Designing a minibinder against a streptococcal glycosyl transferase

The target is a glycosyl transferase from Streptococcus, an enzyme of the kind that attaches sugars to other molecules. The sequence used here may be a single domain of it.

Target sequence: MSKSIIIVTHHLGGLGGVQRVVDQLAKRFVRDGNDVTVIGCGVQKGVKHNPKNLEYEEILLYSEDIFFDKPWMFFVEKIFSKKLNNILEDKLSKNNDAVVILANPIVYLLMDNIIRKWRDSATFIGQMHSSAEFVLDSQGLYSVYPFIIKHFYPKLDKILFLTPEDSRIIQDAYTIDSAKMGAIGNPLSNYIQKNEQLVNVNNKVISFVGRLDPVKQVDHVIRAFTRIAGEFPDIQLKIYGDGNERASLESLIQMSGAEDQVHLMGRTDKVEKVYKDSLFTLMTSKTEGWPLSLVESLLMGVPVLSYACSPGVSILQSATPEMLVYDGEEELAEKMRYYLTNSSELVDIARRGQTYLTTNFSEDKIVEDWYILFDSIKK

The site is a patch of helices and loops where aromatic and aliphatic side chains mix with lysines and other polar residues. The binder has 66 residues and faces it with two helices.

Starting design: MREKLKKFSEEMDEAFKIFFKGLNEIYRENPDDDEAVEQTDGLFAEMDKVVDKYEDLLEEIFEEKE

Co-folded model of the target and the binder:
Amino acid sequence: MSKSIIIVTHHLGGLGGVQRVVDQLAKRFVRDGNDVTVIGCGVQKGVKHNPKNLEYEEILLYSEDIFFDKPWMFFVEKIFSKKLNNILEDKLSKNNDAVVILANPIVYLLMDNIIRKWRDSATFIGQMHSSAEFVLDSQGLYSVYPFIIKHFYPKLDKILFLTPEDSRIIQDAYTIDSAKMGAIGNPLSNYIQKNEQLVNVNNKVISFVGRLDPVKQVDHVIRAFTRIAGEFPDIQLKIYGDGNERASLESLIQMSGAEDQVHLMGRTDKVEKVYKDSLFTLMTSKTEGWPLSLVESLLMGVPVLSYACSPGVSILQSATPEMLVYDGEEELAEKMRYYLTNSSELVDIARRGQTYLTTNFSEDKIVEDWYILFDSIKK
Amino acid sequence: MREKLKKFSEEMDEAFKIFFKGLNEIYRENPDDDEAVEQTDGLFAEMDKVVDKYEDLLEEIFEEKE
């Protein structure tokens, strides 16, 4: 049961999904009696990271990554590979049966020598926190990820995606030994609490929560709502978040003539209130790995109409497949119309969605899946 | 420092274009991972040369402070 667990991640700090999951798992592994170290290569530019009152050992290789937006930044990080390798060598030499988790593919490039030296006595697990489609279509900053996953990750003991279907897609595309492929989802966050009350069917707000980036396709949210907005003059669409698309979305709202019913609300630190006020939420992403907004809405007992854009979305909506949208904006608008007219159906949908998440992705369940995985790997 | 950092970034931008093009060509023509890995050593070495050329600048930027 007691393990030496080392998690190597690209960046520490900030509000990114990977950073939150690493922190949550590391703390839980410590509480279960394991020896846990989290090693970060750096902190993103402009992010403050004050590692106070940590329950696990945290090691930072360098303080600020000023080249964060450069695809070649990992070559700069290699000047610290000697430091990383010395830390890993020390810990691995002192601990039989250690487990090393690579939380991002890019850290492999810093530790290949340690992996090759220690793979017969320690367990190495590589994660990818995005969808298979994201990997296969990678561009820009992430253009090296397909290469690492295809050619370097197979040298590890396990390669983990967030869903079995993502794992299968990559296995097939890259012809990887099926014994190395696996899937473990993200644990439900301790950041947002399960709401014992389910959706209030008298709510008059439909919400979107997320970054205003092209991948989220927030224009689809606006266009689908405006097709039916006149039929429901008391219904408001509230869009929470910010991003590069804000200006174009403002223009779209003005051109649609729906500015009385469609509002860009900006960022909020009170997400629980947003979900409490919502009848349902919308998610129109082109692709997702593990959409936090979908998970948050379902956990708060608020249904989500979501594009069936990825295995992560489909698995999270397994108990409520009627909430998946396959045919774009027109189907989204028709389903919005249906549930605005038949809002009493939303209570059972909310219950099934919330129950599914808490049964299958609780912290206890996910951590147990990690321990099963650790025990399954023989050295 | 500002001028050196700009020069470093420009050299790395150019070097990376050559690196990634070469990497993709090697793996496109050599699907066997073991052979392809050995052929990439020169590409990685060329990137490392640029980083090494600016090592003092990079150490100054990333100096440890508590």

All the structures and binding effects described here are computed, and none has been measured.

1. The first mutant changes binder aspartate 13 to leucine and phenylalanine 44 to tyrosine. Asp13 forms a salt bridge with target Lys70 and a hydrogen bond to target Trp72, while Phe44 rests on target Phe75. Predicted binding is weaker, so the starting design stays. The mutant has no reliable modelled placement on the target. Leucine cannot make aspartate's polar bonds, and tyrosine brings a hydroxyl to a greasy contact, so either could be responsible.

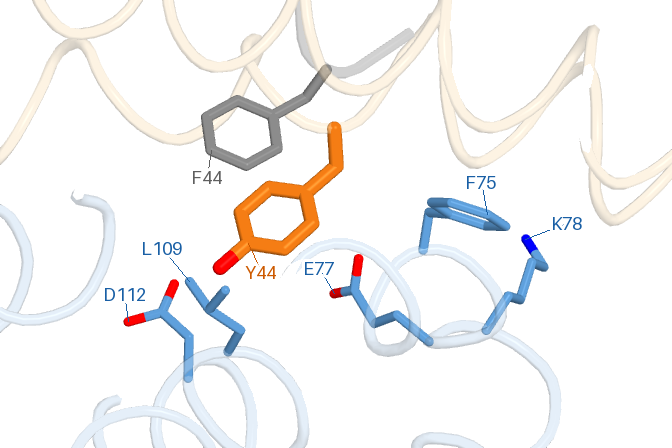
Phenylalanine 44 to tyrosine, with the old side chain in gray, the new one in orange and target residues, including Phe75, Lys78 and Leu109, in blue. The close-ups each come from a single predicted structure, whose polar contacts are dashed; some don't hold up in repeat predictions, and the text doesn't count them.

2. Phenylalanine 8, in the binder's first helix, becomes lysine. Its ring lies against target Phe67, Trp72 and Val76. The result is a predicted loss, and the change is dropped. Again the binder's position is uncertain, probably because a charged amine is a poor substitute for a ring among nonpolar neighbors.

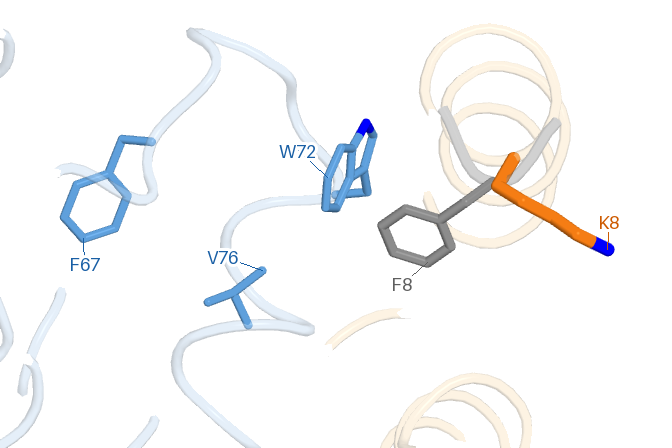
Phenylalanine 8 to lysine, beside target Phe67, Trp72 and Val76.

3. Two changes come together in the first helix: serine 9 to isoleucine and phenylalanine 16 to tryptophan. Ser9 only grazes target Lys70 and Trp72, and Phe16 sits on target Pro71 and Trp72. The modelled interaction gets stronger, making this the best design so far. Ile9 packs against target Phe67 and Trp72, while Trp16 keeps the old partners and also meets target Phe75. Both plausibly cover more hydrophobic surface, though their contributions cannot be separated.

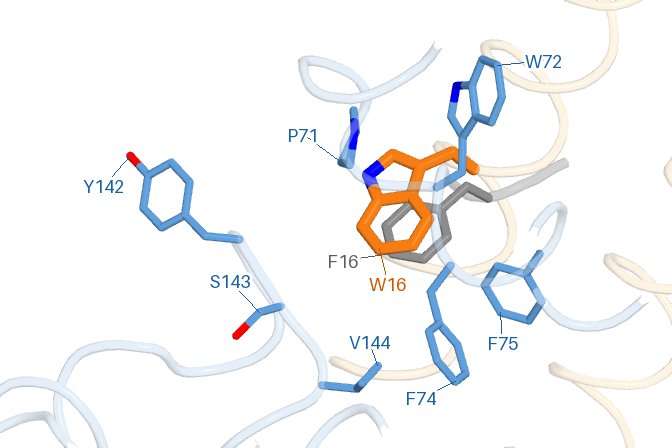
Phenylalanine 16 to tryptophan, with target Pro71, Trp72 and Phe75 among the surrounding residues.

4. In the second helix, aspartate 48, which forms a salt bridge with target Lys78, changes to phenylalanine. Predicted affinity rises, and Phe48 is carried forward. The ring lies against target Phe75 and Lys78, and binder Val51 now reaches target Val76. Lysine has a long hydrocarbon stem, and covering it along with an aromatic neighbor seems to be worth more than pairing with its charge.

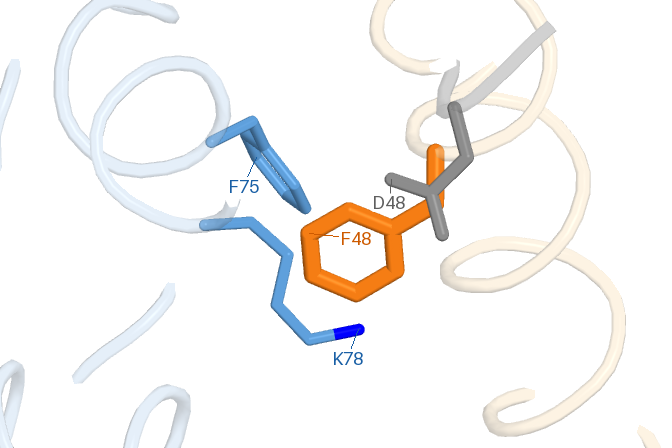
Aspartate 48 to phenylalanine, next to target Phe75 and Lys78.

5. Glutamate 66 to tryptophan alters the binder's last residue, which brushes target Leu61, Tyr62 and Ser63. Predicted binding is essentially unchanged, and the glutamate stays. The tryptophan finds no lasting partner, perhaps because a chain end is too mobile to hold a large ring in place.

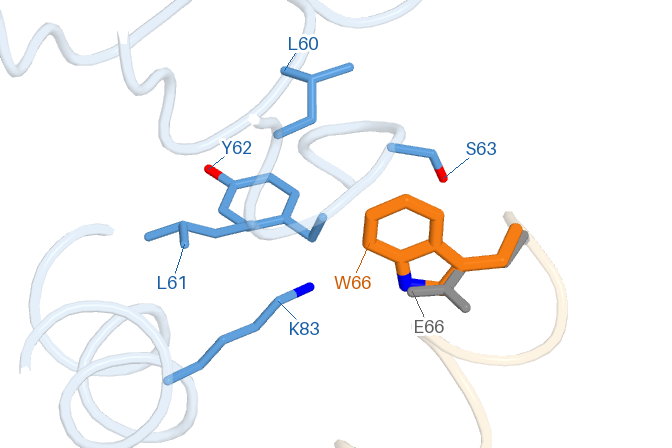
Glutamate 66 to tryptophan, near target Leu61, Tyr62 and Ser63.

6. This mutant changes leucine 5 to arginine, early in the first helix, where the leucine leans on target Phe67. Predicted affinity holds about level, so Leu5 remains. Arg5 only skims target Ile66 and Phe67, which suggests that the leucine's contact is a minor one.

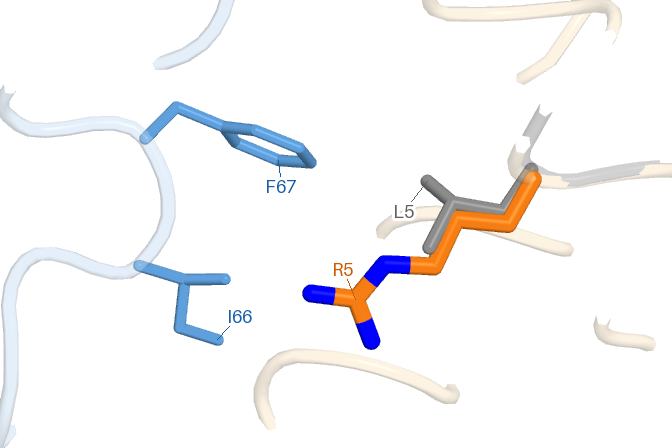
Leucine 5 to arginine, beside target Ile66 and Phe67.

7. Glutamate 55, in the second helix and in light contact with target Ile79, becomes arginine. There is no clear predicted gain or loss, and the change is not kept. Arg55 packs against Ile79 and hydrogen bonds to its backbone, but the salt bridge from binder Lys65 to target Glu64 disappears. The two effects may cancel.

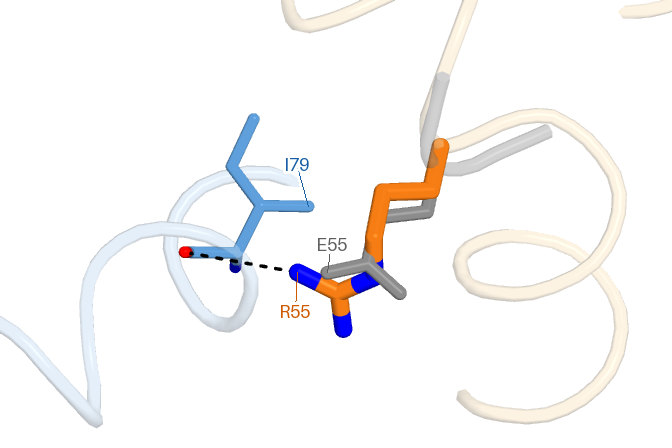
Arginine replacing glutamate 55, next to target Ile79.

8. Leucine 23 to tyrosine falls late in the first helix, where the leucine at this stage makes only glancing contact with target Ser143. This mutant is expected to be a stronger binder and becomes the best design so far. Tyr23 packs against target Ser143 and Phe147 and hydrogen bonds to the backbone of both. Binder Arg28 also gains hydrogen bonds to target Ser138, and binder Val37 meets target Phe147, although the binder's Phe44 loses target Leu109 and its Lys65 loses target Glu64. Tyrosine probably suits this spot because its ring spans the gap and its hydroxyl finds main-chain partners.

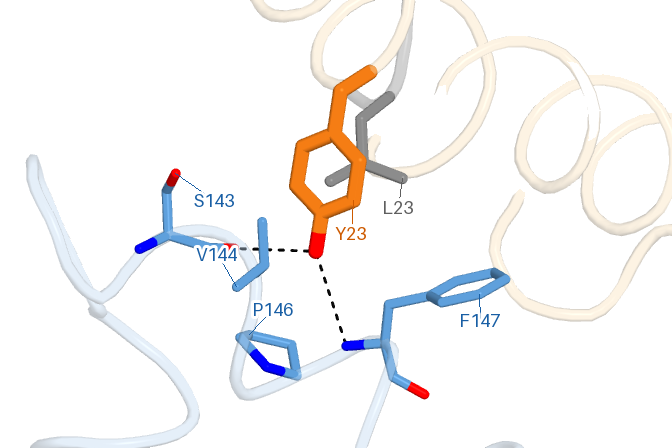
Leucine 23 to tyrosine, facing target Ser143, Val144, Pro146 and Phe147.

9. Next door, asparagine 24 changes to glutamine. The asparagine has no persistent contact with the target. Predicted affinity falls, so Asn24 stays. Gln24 has no persistent partner either, and the contacts do not explain the difference.

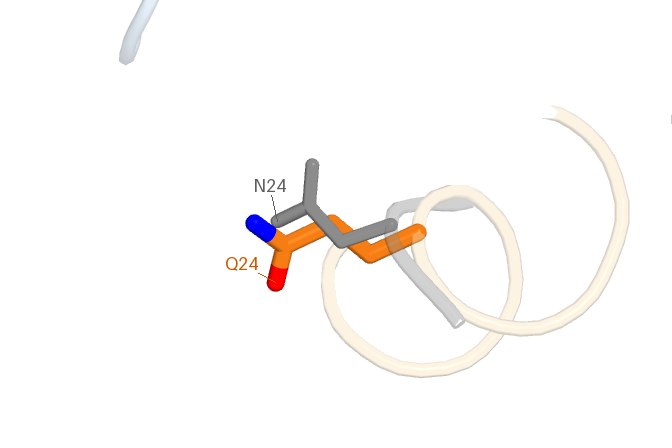
Asparagine 24 to glutamine, with no target residue near enough to draw.

10. Phenylalanine 62, late in the binder's second helix, becomes tyrosine. It nestles among the target's Tyr62, Ile66, Phe67, Val76, Ile79 and Phe80. The modelled interaction is about as strong as before, and the change is set aside. The new ring keeps all those neighbors except Phe67, so the cluster appears to tolerate a hydroxyl without rewarding it.

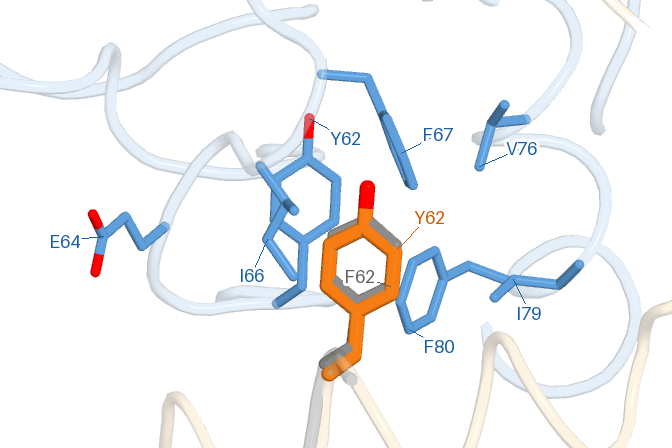
Binder phenylalanine 62 to tyrosine, among target Tyr62, Ile66, Phe67, Val76, Ile79 and Phe80.

11. This mutant combines phenylalanine 20 to glutamate, glutamate 59 to leucine, phenylalanine 62 to tyrosine and glutamate 66 to glutamine. Phe20 rests on target Ser143, Glu59 grazes target Ile79, Phe62 occupies the cluster just described, and Glu66 brushes target residues 61 to 63. Together they give a predicted gain, and all four are carried forward. Leu59 packs against target Ile79, as does binder Glu55 now, and binder Met47 reaches target Trp72. Glu20 has no stable contact, Gln66 stays marginal, and the binder's Tyr62 sits as in mutant 10, where it made little difference alone. Better nonpolar cover of Ile79 is a plausible explanation, but no mutant isolates it.

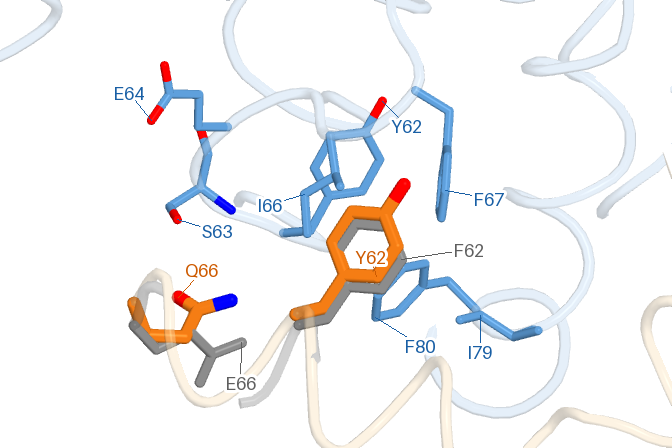
Binder phenylalanine 62 to tyrosine and glutamate 66 to glutamine, near target Tyr62, Ser63, Ile66, Ile79 and Phe80.

12. Lysine 7 to glutamate reverses a charge in the first helix, at a position with no regular target partner. Predicted binding hardly moves, and Lys7 is retained. Glu7 also stays clear of the target, which probably explains why the charge matters so little.

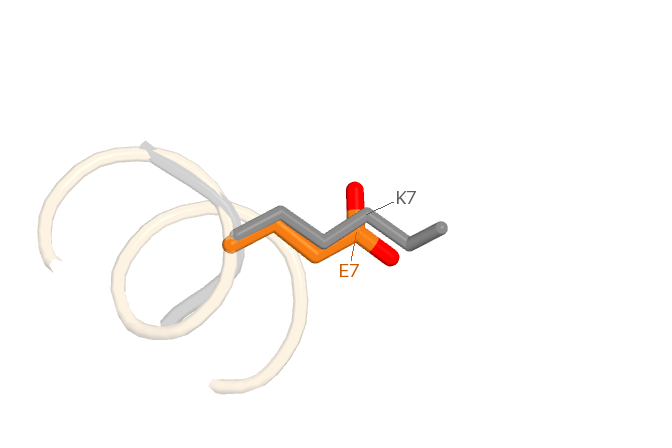
Lysine 7 to glutamate, with no target residue within drawing range.

13. Binder phenylalanine 8, still set against target Phe67, Trp72 and Val76, now changes to aspartate. Predicted binding is much weaker, and the mutant is discarded. Asp8 holds none of those contacts, and binder Leu5 loses target Phe67. New contacts elsewhere, including binder Leu59 with target Phe80 and binder Pro31 with target Lys150, do not compensate. With both charges giving predicted losses here, the likely requirement is a large nonpolar side chain.

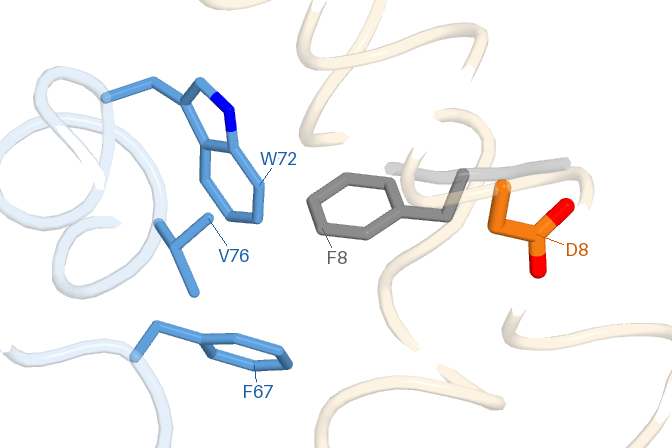
Phenylalanine 8 to aspartate, facing target Phe67, Trp72 and Val76.

14. The next changes are tyrosine 27 to glutamate, arginine 28 to valine, phenylalanine 44 to leucine and valine 51 to isoleucine. Tyr27 packs against target Phe147 and His151 and hydrogen bonds to the histidine, while Arg28 skims target Leu136, Ser138, Ser143 and Pro146. Phe44 touches target Phe75, Val144 and Phe147, and Val51 touches target Phe75 and Val76. The outcome is a large predicted loss, and nothing is kept. Glu27 and Val28 lose touch with the target, Leu44 trades Val144 for target Phe152, and Ile51 keeps the valine's partners. The whole binder shifts, taking its Leu5, Phe8 and Ile9 off target Phe67 and bringing its Asp41 near the like-charged target Asp112. Losing the Tyr27 ring may contribute, but the blame cannot be assigned to one change.

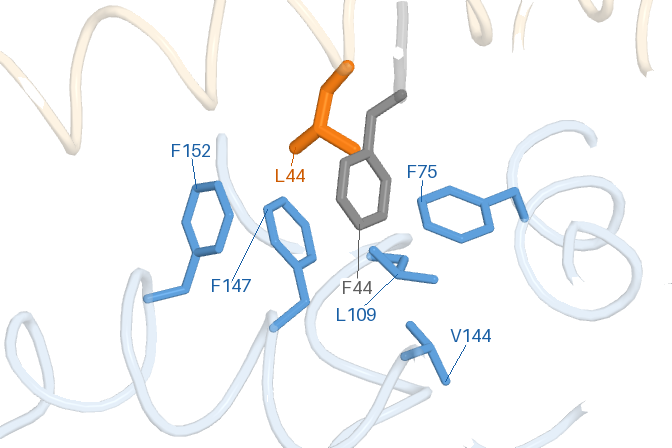
Phenylalanine 44 to leucine, among target Phe75, Leu109, Val144, Phe147 and Phe152.

15. Here tryptophan 16 to phenylalanine, tyrosine 23 to leucine and phenylalanine 48 to aspartate restore starting residues, alongside arginine 28 to lysine. Trp16 covers target Pro71, Trp72 and Phe75, and Tyr23 bonds to target Ser143 and Phe147. Phe48 lies on target Phe75 and Lys78, and Arg28 makes only light contacts. The modelled interaction gets weaker, so the best design so far stands. Phe16 keeps the tryptophan's partners, but Leu23 merely grazes Ser143, Asp48 returns to its salt bridge, and Lys28 has no steady partner. Binder Val37 and Met47 also lose target Phe147 and Trp72, respectively. This fits the separate predicted gains from Tyr23 and Phe48.

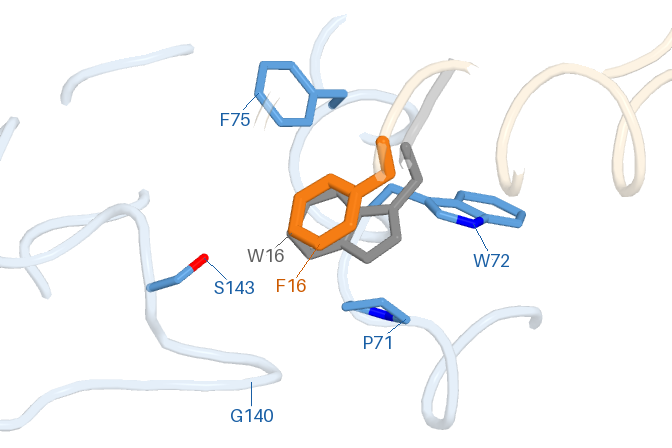
Tryptophan 16 to phenylalanine, beside target Pro71, Trp72 and Phe75.

16. This mutant changes methionine 12 to alanine, tyrosine 27 to leucine, arginine 28 to lysine and aspartate 41 to leucine. Met12 rests on target Trp72, Tyr27 engages target Phe147 and His151, Arg28 skims the surface around target Ser138, and Asp41 grazes target Phe147 and Phe152. Predicted affinity falls sharply, and the changes are dropped. Ala12 still meets Trp72 and Leu41 brushes Phe152, but Leu27 and Lys28 make no lasting contact. Binder Tyr23 loses its hydrogen bond to Phe147, and binder Asp33 takes over from Asp32 in pairing with target Lys150. As in mutant 14, the missing Tyr27 is a suspect, though it never changes alone.

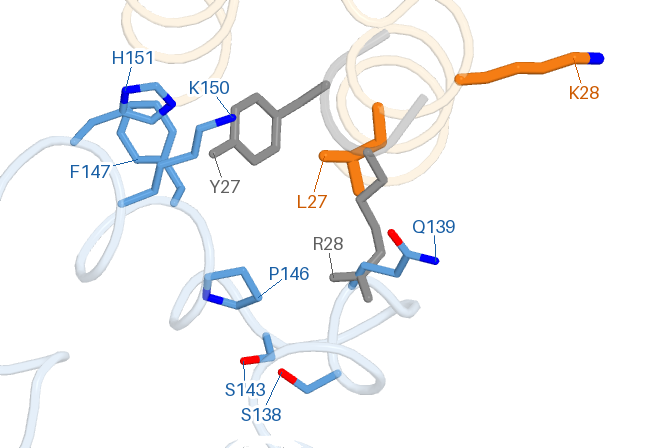
Tyrosine 27 to leucine and arginine 28 to lysine, near target Ser138, Phe147, Lys150 and His151.

The best design overall is mutant 11, which carries Ile9, Trp16, Glu20, Tyr23, Phe48, Leu59, Tyr62 and Gln66 in place of the starting residues. It is expected to be a much stronger binder than the starting design, and its interface is modelled with confidence.

Final design: MREKLKKFIEEMDEAWKIFEKGYNEIYRENPDDDEAVEQTDGLFAEMFKVVDKYEDLLLEIYEEKQ

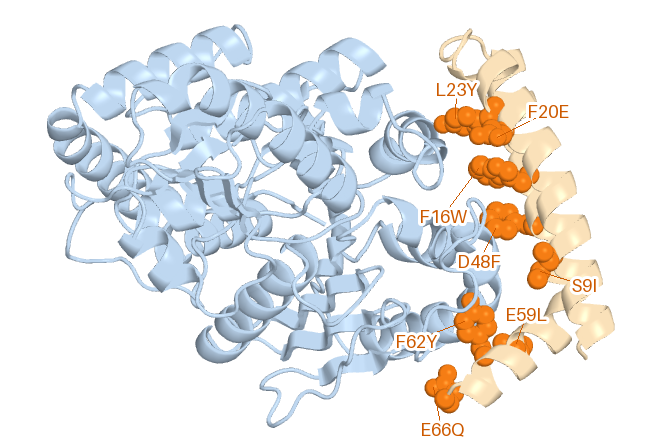
The final complex, with the target in pale blue, the binder in pale orange and the side chains that differ from the start as orange spheres.

For this target, the predictions favor broad nonpolar cover of its Phe67, Trp72, Phe75, Val76 and Ile79. On the binder, the clearest support is for phenylalanine at 8, phenylalanine over aspartate at 48, and tyrosine at 23, where a ring and a hydroxyl together engage target Ser143 and Phe147. Ile9 and Trp16 are favored as a pair, and position 62 accepts phenylalanine or tyrosine. Leu59, Tyr27, Phe44 and Asp13, with its bonds to target Lys70 and Trp72, look worth keeping, though their evidence comes only from combined changes.

The predictions argue against a charge at binder position 8, against replacing Tyr27 and Arg28 together and, for no visible reason, against glutamine at 24. The substitutions tried singly at positions 5, 7, 55 and 66 make little predicted difference, so those are the places that appear to offer some freedom.